Designing a minibinder against a HEPN AbiU2-like protein

The surface the binder covers is largely helical, with a strip of hydrophobic and aromatic side chains bordered by charged and polar ones. It belongs to a HEPN AbiU2-like domain-containing protein from the Patescibacteria group. Every structure and outcome here is a computer prediction, not a laboratory measurement.

Target sequence: MEKIIGERNRIIALNLSLRFAKEYLEMLYKMRKNYTTDEIQESTKLTIIQRALWTSLIIEIGRLFDTYETKNKKVISFKKIKSLEKDINNIHSEAIIGKIINTRKTFTAHWGKKKDKVVSVDEVCNSNLGTLLEKIEKLKIA

Starting binder, 66 residues: KISLLELLREVLEIYADEQEERARLIANAIDDGDEVDEDDVDFLFDPEEIRSFAAVYELFPEEERQ

In silico complex, binder last:
Amino acid sequence: MEKIIGERNRIIALNLSLRFAKEYLEMLYKMRKNYTTDEIQESTKLTIIQRALWTSLIIEIGRLFDTYETKNKKVISFKKIKSLEKDINNIHSEAIIGKIINTRKTFTAHWGKKKDKVVSVDEVCNSNLGTLLEKIEKLKIA
Amino acid sequence: KISLLELLREVLEIYADEQEERARLIANAIDDGDEVDEDDVDFLFDPEEIRSFAAVYELFPEEERQ
């Protein structure tokens, strides 16, 4: 029988994911401030760095909102905290969050799911994602 | 303008910090008697190895750091 990760350790894990999502997003902003899209696309090294940041960001955002796949589903995300449920659900409903969560699902997909559209770095950086992460941080669990 | 090597160094430091914090979370979960996802353990990298890559930027020619 598998044991569920304790409530305290789960909250710590979610706060870490929020912290690093913000740091990875800030690095994507820094890249766009210093390099054009064409400059990045013409550089294998810059493209690899951007892809790593993009992948890491999507994984950490997904952890904030999705259930971690377990045999027991007790308190897996910020959405299980009753006092924050309304605010978190409003943030979860934002278009950019949905696109990120859908993109994360493709990380384990094979070629048969190639028709799912992934979110681009431009979509992430031009969105209100940074504002949404600040809203989460201002909730008492951040 | 941040150089390619400075950008790489910053990214590697962030990732090393993440791996270090995640390793500490896993150790705490084990100490608490919580079960740990094997995928989290399998993808845990040594932060000091990651940081050693971040330190190599000084070995590159100065023009590559611009």

At the start, the binder lays its first helix along this strip. Each design mutates the best design so far and is compared with it. Mutations always refer to the binder.

The first design combines I14E and D17E. In the first helix, I14 rests against target F20, E23, Y24 and M27, and D17 against F20. Predicted affinity worsens sharply, and no reliable bound arrangement emerges. Burying a carboxylate among hydrophobic side chains and beside target E23 is the likely cost, although D17E may contribute.

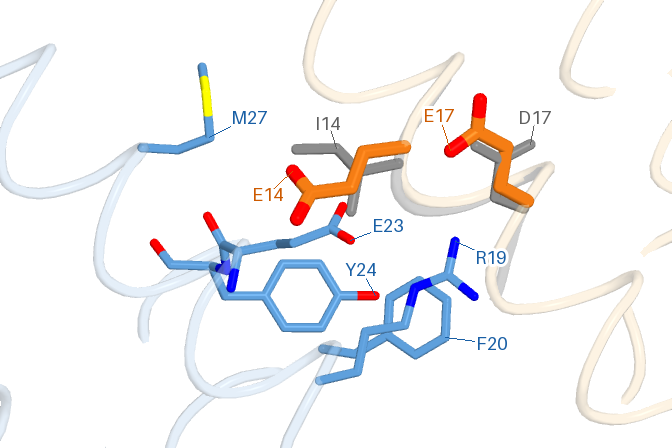
I14E and D17E overlaid on the earlier pose near target F20, E23, Y24 and M27, with old side chains gray, new ones orange and target residues blue. Throughout, dashed lines are the polar contacts of just the one model drawn; only those that persist from model to model count as bonds in the text.

Next come L7Q and E35A. L7, in the first helix, lies against target M31 and I49, while the binder's loop residue E35 has no lasting contact. The pair is predicted to weaken binding greatly, again leaving no dependable placement. Suspicion falls on the glutamine, whose polar amide is a poor partner for methionine and isoleucine.

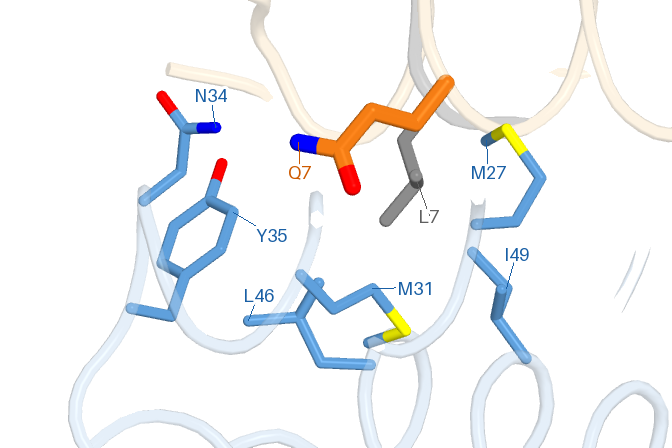
L7Q overlaid on the earlier pose near target M31, Y35 and I49.

N28Q lengthens a first-helix residue that only grazes target N9. The modelled interface becomes neither stronger nor weaker. Glutamine also just grazes N9, so the extra methylene apparently finds nothing to hold.

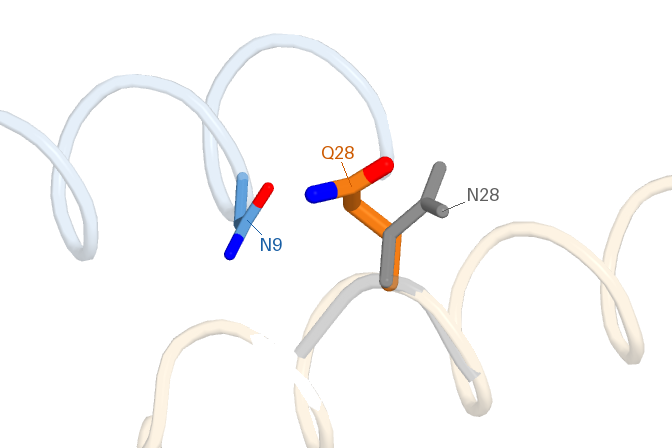
N28Q beside target N9.

The following design carries L4N, I14L and D37L. L4 leans on target K45 and L46 and hydrogen bonds through its backbone to target Y35; I14 occupies the patch around F20, and loop residue D37 has no regular partner. The combination is likely a setback. Binder N4 loses the backbone bond, L14 loses target M27, and L37 merely brushes target V75. Either loss could explain the result.

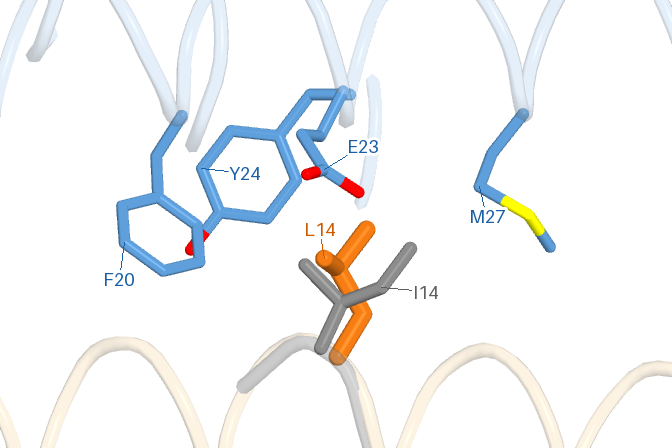
I14L among target F20, E23, Y24 and M27.

I14V alone removes one carbon from the side chain touching target F20, E23, Y24 and M27. Computed affinity worsens. Valine keeps F20 and Y24 but reaches neither E23 nor M27, suggesting that this site needs the full reach of isoleucine.

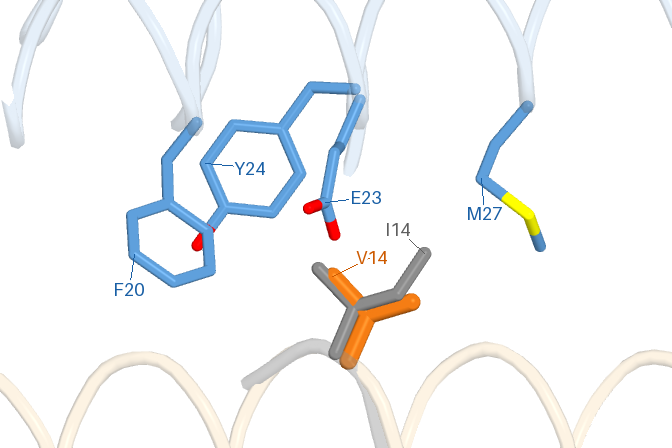
I14V among target F20, E23, Y24 and M27.

L7F, V11F and D32I all fall in the first helix. L7 touches target M31 and I49, V11 touches L53, and D32 forms a salt bridge with R8 and a hydrogen bond with N9. Binding is predicted to stay about the same. The binder shifts: its F7 meets target K30, M31, N34 and Y35, its F11 meets Y24, M27, A52 and L53, and its I32 meets I5. Broader hydrophobic contact may offset the lost polar bonds.

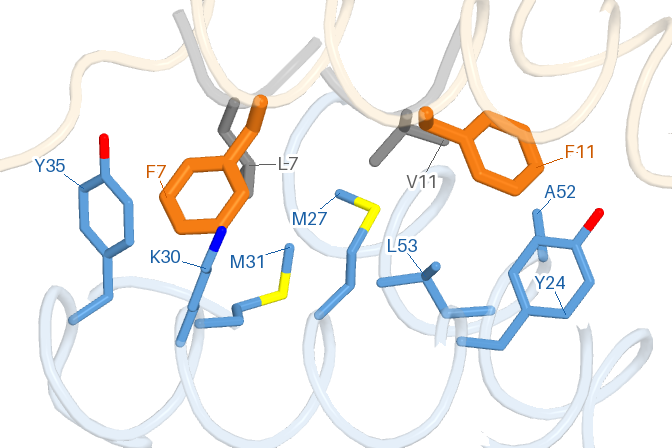
L7F and V11F near target Y24, M27, M31, Y35 and L53.

A29M enlarges a first-helix alanine that scarcely reaches target N9. The modelled interface becomes stronger, and this is now the best design so far. Methionine settles against target I5 and N9, probably covering surface that alanine leaves exposed. Elsewhere, binder Y15 gains contacts with target Y24, A52 and S56, which may also help.

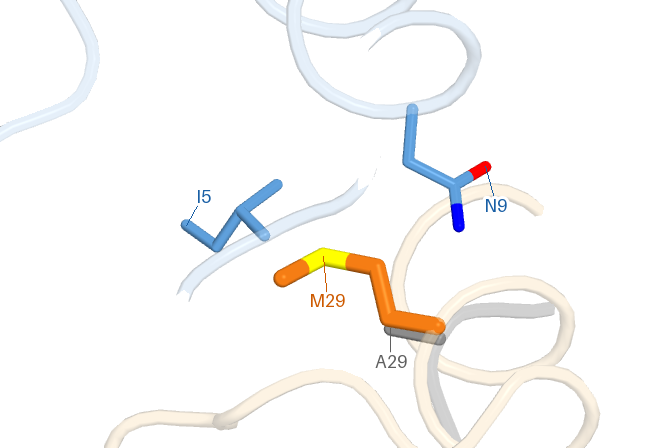
A29M beside target I5 and N9.

L7I, M29N and E64D come together. L7 sits on target M31 and I49, M29 on I5 and N9, and loop residue E64 skims K45. This is likely a major setback. Isoleucine keeps both of leucine's partners and adds target Y35, but binder N29 loses I5, D64 has no lasting contact, and Y15 disengages. Losing the methionine is a plausible cause, though the different branching at position 7 may also matter.

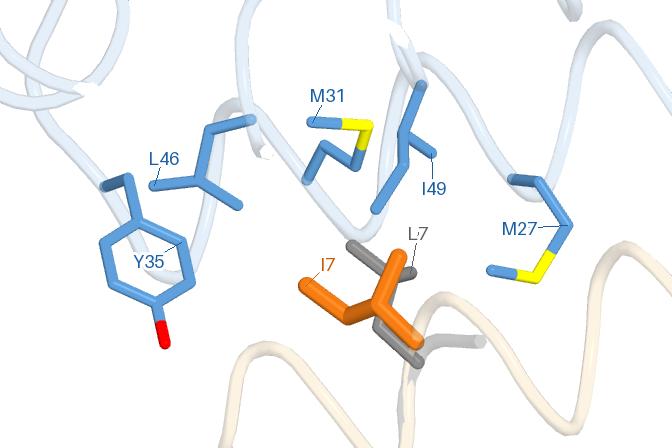
L7I near target M31, Y35 and I49.

D34N neutralizes a binder loop residue that touches target I5 and hydrogen bonds to N9 and the backbone of G6. Predicted affinity is maintained, so the aspartate stays. Asparagine keeps only the bond to N9, suggesting that neither the charge nor the other contacts are essential.

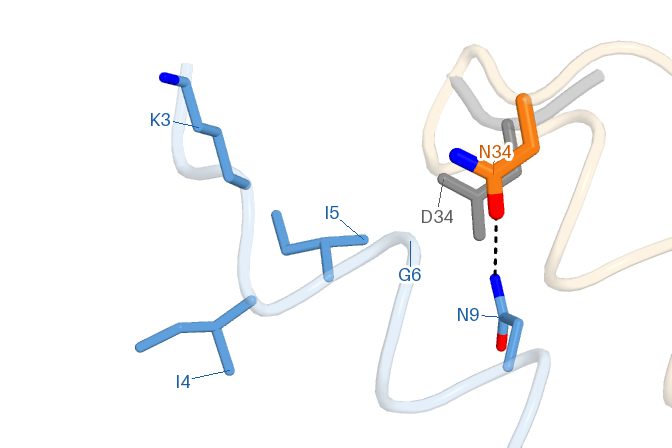
D34N near target I5, G6 and N9.

L44Y in the second helix joins E48R and E49Q in the third. None of the old residues has a lasting target contact. The set is predicted to strengthen binding, and all three mutations are carried forward. The binder repositions, with Y44 touching target I76 and making a backbone hydrogen bond to R63. Binder R48 lies against target F107, and Q49 hydrogen bonds to Y24 and S56, which binder Y15 releases. Engaging these two helices probably helps, but no single mutation can take the credit.

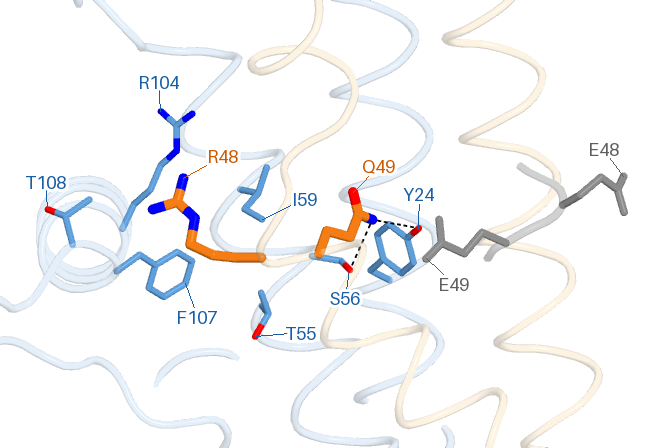
E49Q and E48R near target Y24, S56 and F107, with the old binder overlaid on the new pose.

The next pair is L7H and A55L. L7 still contacts target M31 and I49, and A55, in the third helix, just reaches I48. The modelled interface becomes much weaker, with no trustworthy bound arrangement. Histidine, like glutamine, brings polar atoms into a hydrophobic site, and the larger residue at 55 could add crowding.

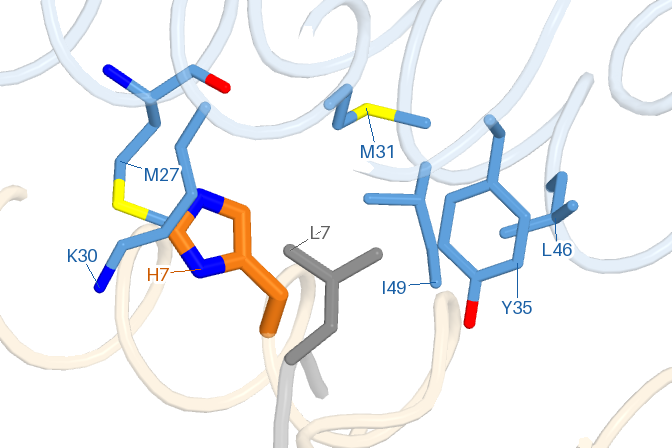
L7H overlaid on the earlier pose near target M31, Y35 and I49.

E18D and F43Y alter the first and second helices. E18 touches target F20, hydrogen bonds to Y24 and pairs with R63, but sits near the like-charged E60. F43 rests on R63 and bonds to it through the backbone. The pair is likely an improvement and becomes the best design so far. D18 gives up the salt bridge and keeps the rest, while Y43 adds contacts with target D66, Y68 and I76, including a hydrogen bond to D66. The new hydroxyl is an appealing explanation, although it is not tested alone.

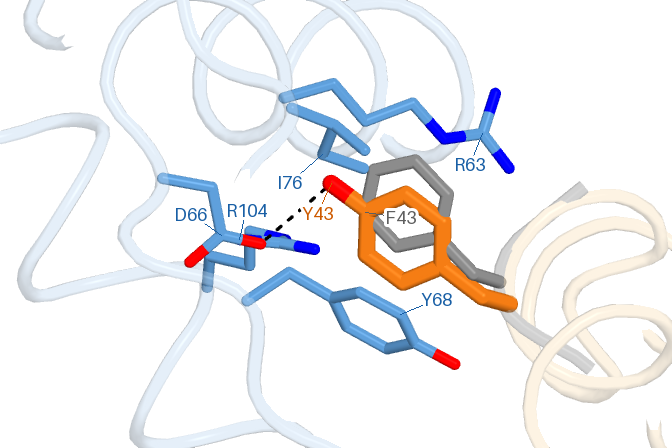
F43Y among target R63, D66, Y68 and I76.

K1H, R22Y and the loop mutation E35P follow. K1 touches target N34, and E35 now touches target K3. R22, in the first helix, bonds to target S17 and pairs with E60, close to the like-charged R63. Computed affinity is maintained, and the mutations are not kept. Binder H1 makes a backbone bond to target N34, and P35 spreads over K3, I4 and I5. Y22 lies against target L16 and F20 and hydrogen bonds to S17, E60 and R63. Lost salt bridges to target E60 and K3 may cancel these gains.

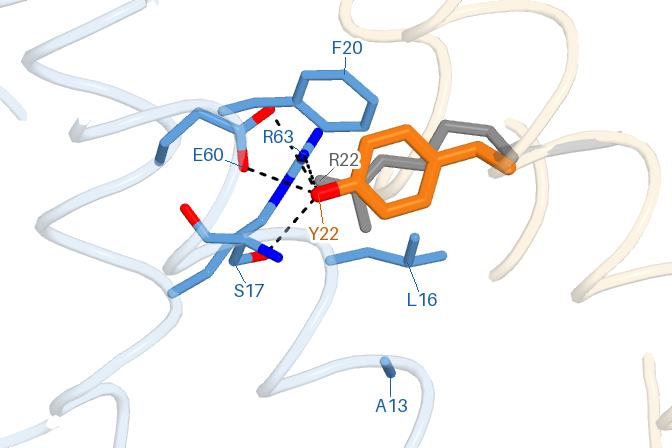
R22Y near target L16, S17, F20, E60 and R63.

Another design pairs R22Y with E21S. R22 has the same partners as before, and its neighbor E21 lies on target L16 and F20. Binding is predicted to be essentially unchanged. Serine keeps both contacts, and tyrosine repeats its network. In both R22Y designs, binder I14 loses target F20, so the ring may be trading one contact for another.

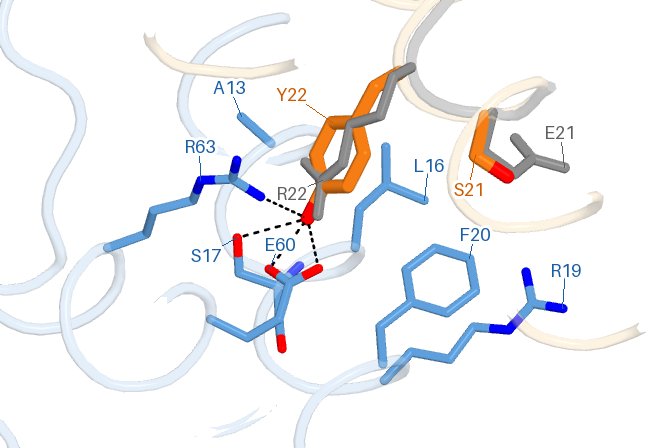
R22Y and E21S near target L16, S17, F20, E60 and R63.

D18M, N28Q and F53L are tried together. D18 touches target F20 and bonds to Y24 near E60, N28 grazes N9, and F53, in the third helix, rests on A52. The modelled interface becomes weaker. M18 removes the charge repulsion but also the hydrogen bond, Q28 still grazes N9, and binder L53 adds target I49 as binder L7 and V11 lose it. Since N28Q was neutral earlier, the other two mutations are likelier causes.

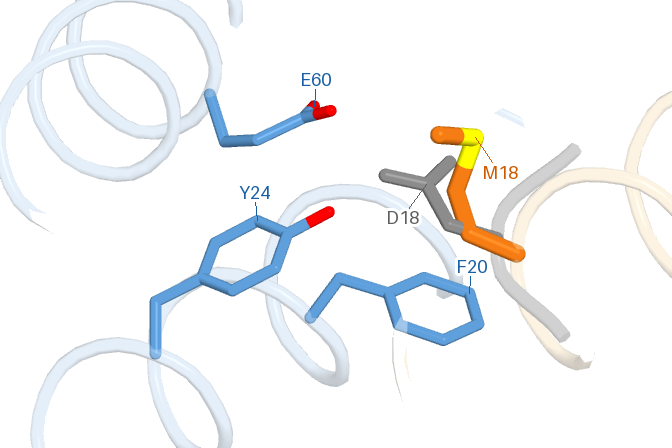
D18M near target F20, Y24 and E60.

Y43D replaces the ring that contacts target R63, D66, Y68 and I76. It is likely a setback. Aspartate keeps the backbone bond to R63 and gains a salt bridge with target R104, but loses the packing and the bond to D66. An ion pair here appears to be worth less than a well-seated tyrosine.

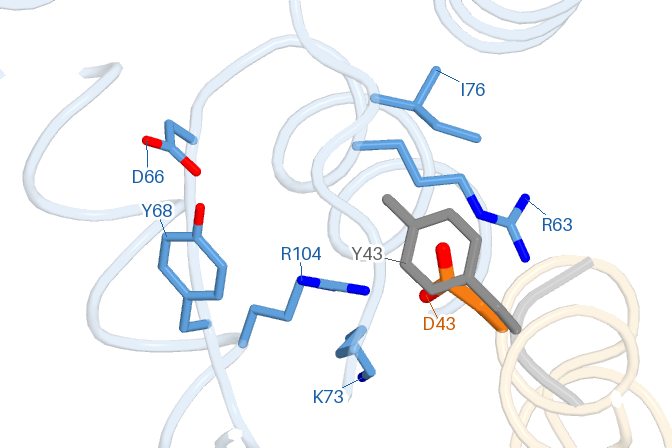
Y43D near target R63, D66, Y68, I76 and R104.

I14V is then combined with Y44M. I14 spans target F20, E23, Y24 and M27, while Y44 now rests on A13 and keeps its backbone bond to R63. Predicted affinity worsens. V14 retains only E23 and Y24, and M44 hardly reaches A13 or R63. Valine again seems too short, so the cost of losing the tyrosine remains uncertain.

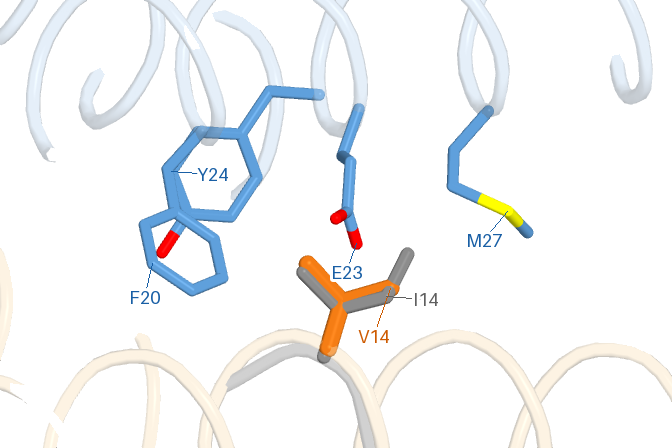
I14V among target F20, E23, Y24 and M27.

The best design overall carries E18D, A29M, F43Y, L44Y, E48R and E49Q. It is predicted to bind far better than the start, with a confidently modelled interface.

Final sequence: KISLLELLREVLEIYADDQEERARLIANMIDDGDEVDEDDVDYYFDPRQIRSFAAVYELFPEEERQ

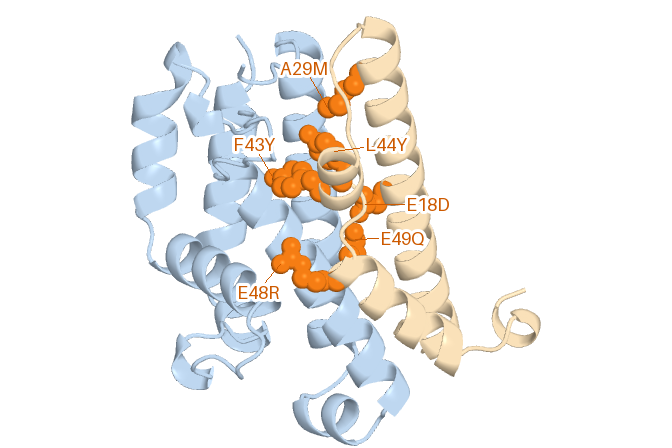
The final complex, with the target pale blue, the binder pale orange and side chains that differ from the start as orange spheres.

For this target, the predictions favor a hydrophobic face on the binder's first helix: leucine at 7 against target M31 and I49, isoleucine at 14 among F20, Y24 and M27, and methionine at 29 over I5 and N9. They favor tyrosine at 43, reaching target D66, Y68 and I76. Binder Y44, R48 and Q49 are supported as a group, and a hydrogen bond partner for target Y24 at position 18 appears useful. Binder positions 21, 22, 28 and 34 tolerate the substitutions tried. The predictions argue against valine at 14 and aspartate at 43 and, from combined mutations only, against polar side chains at 7, 14 and 29.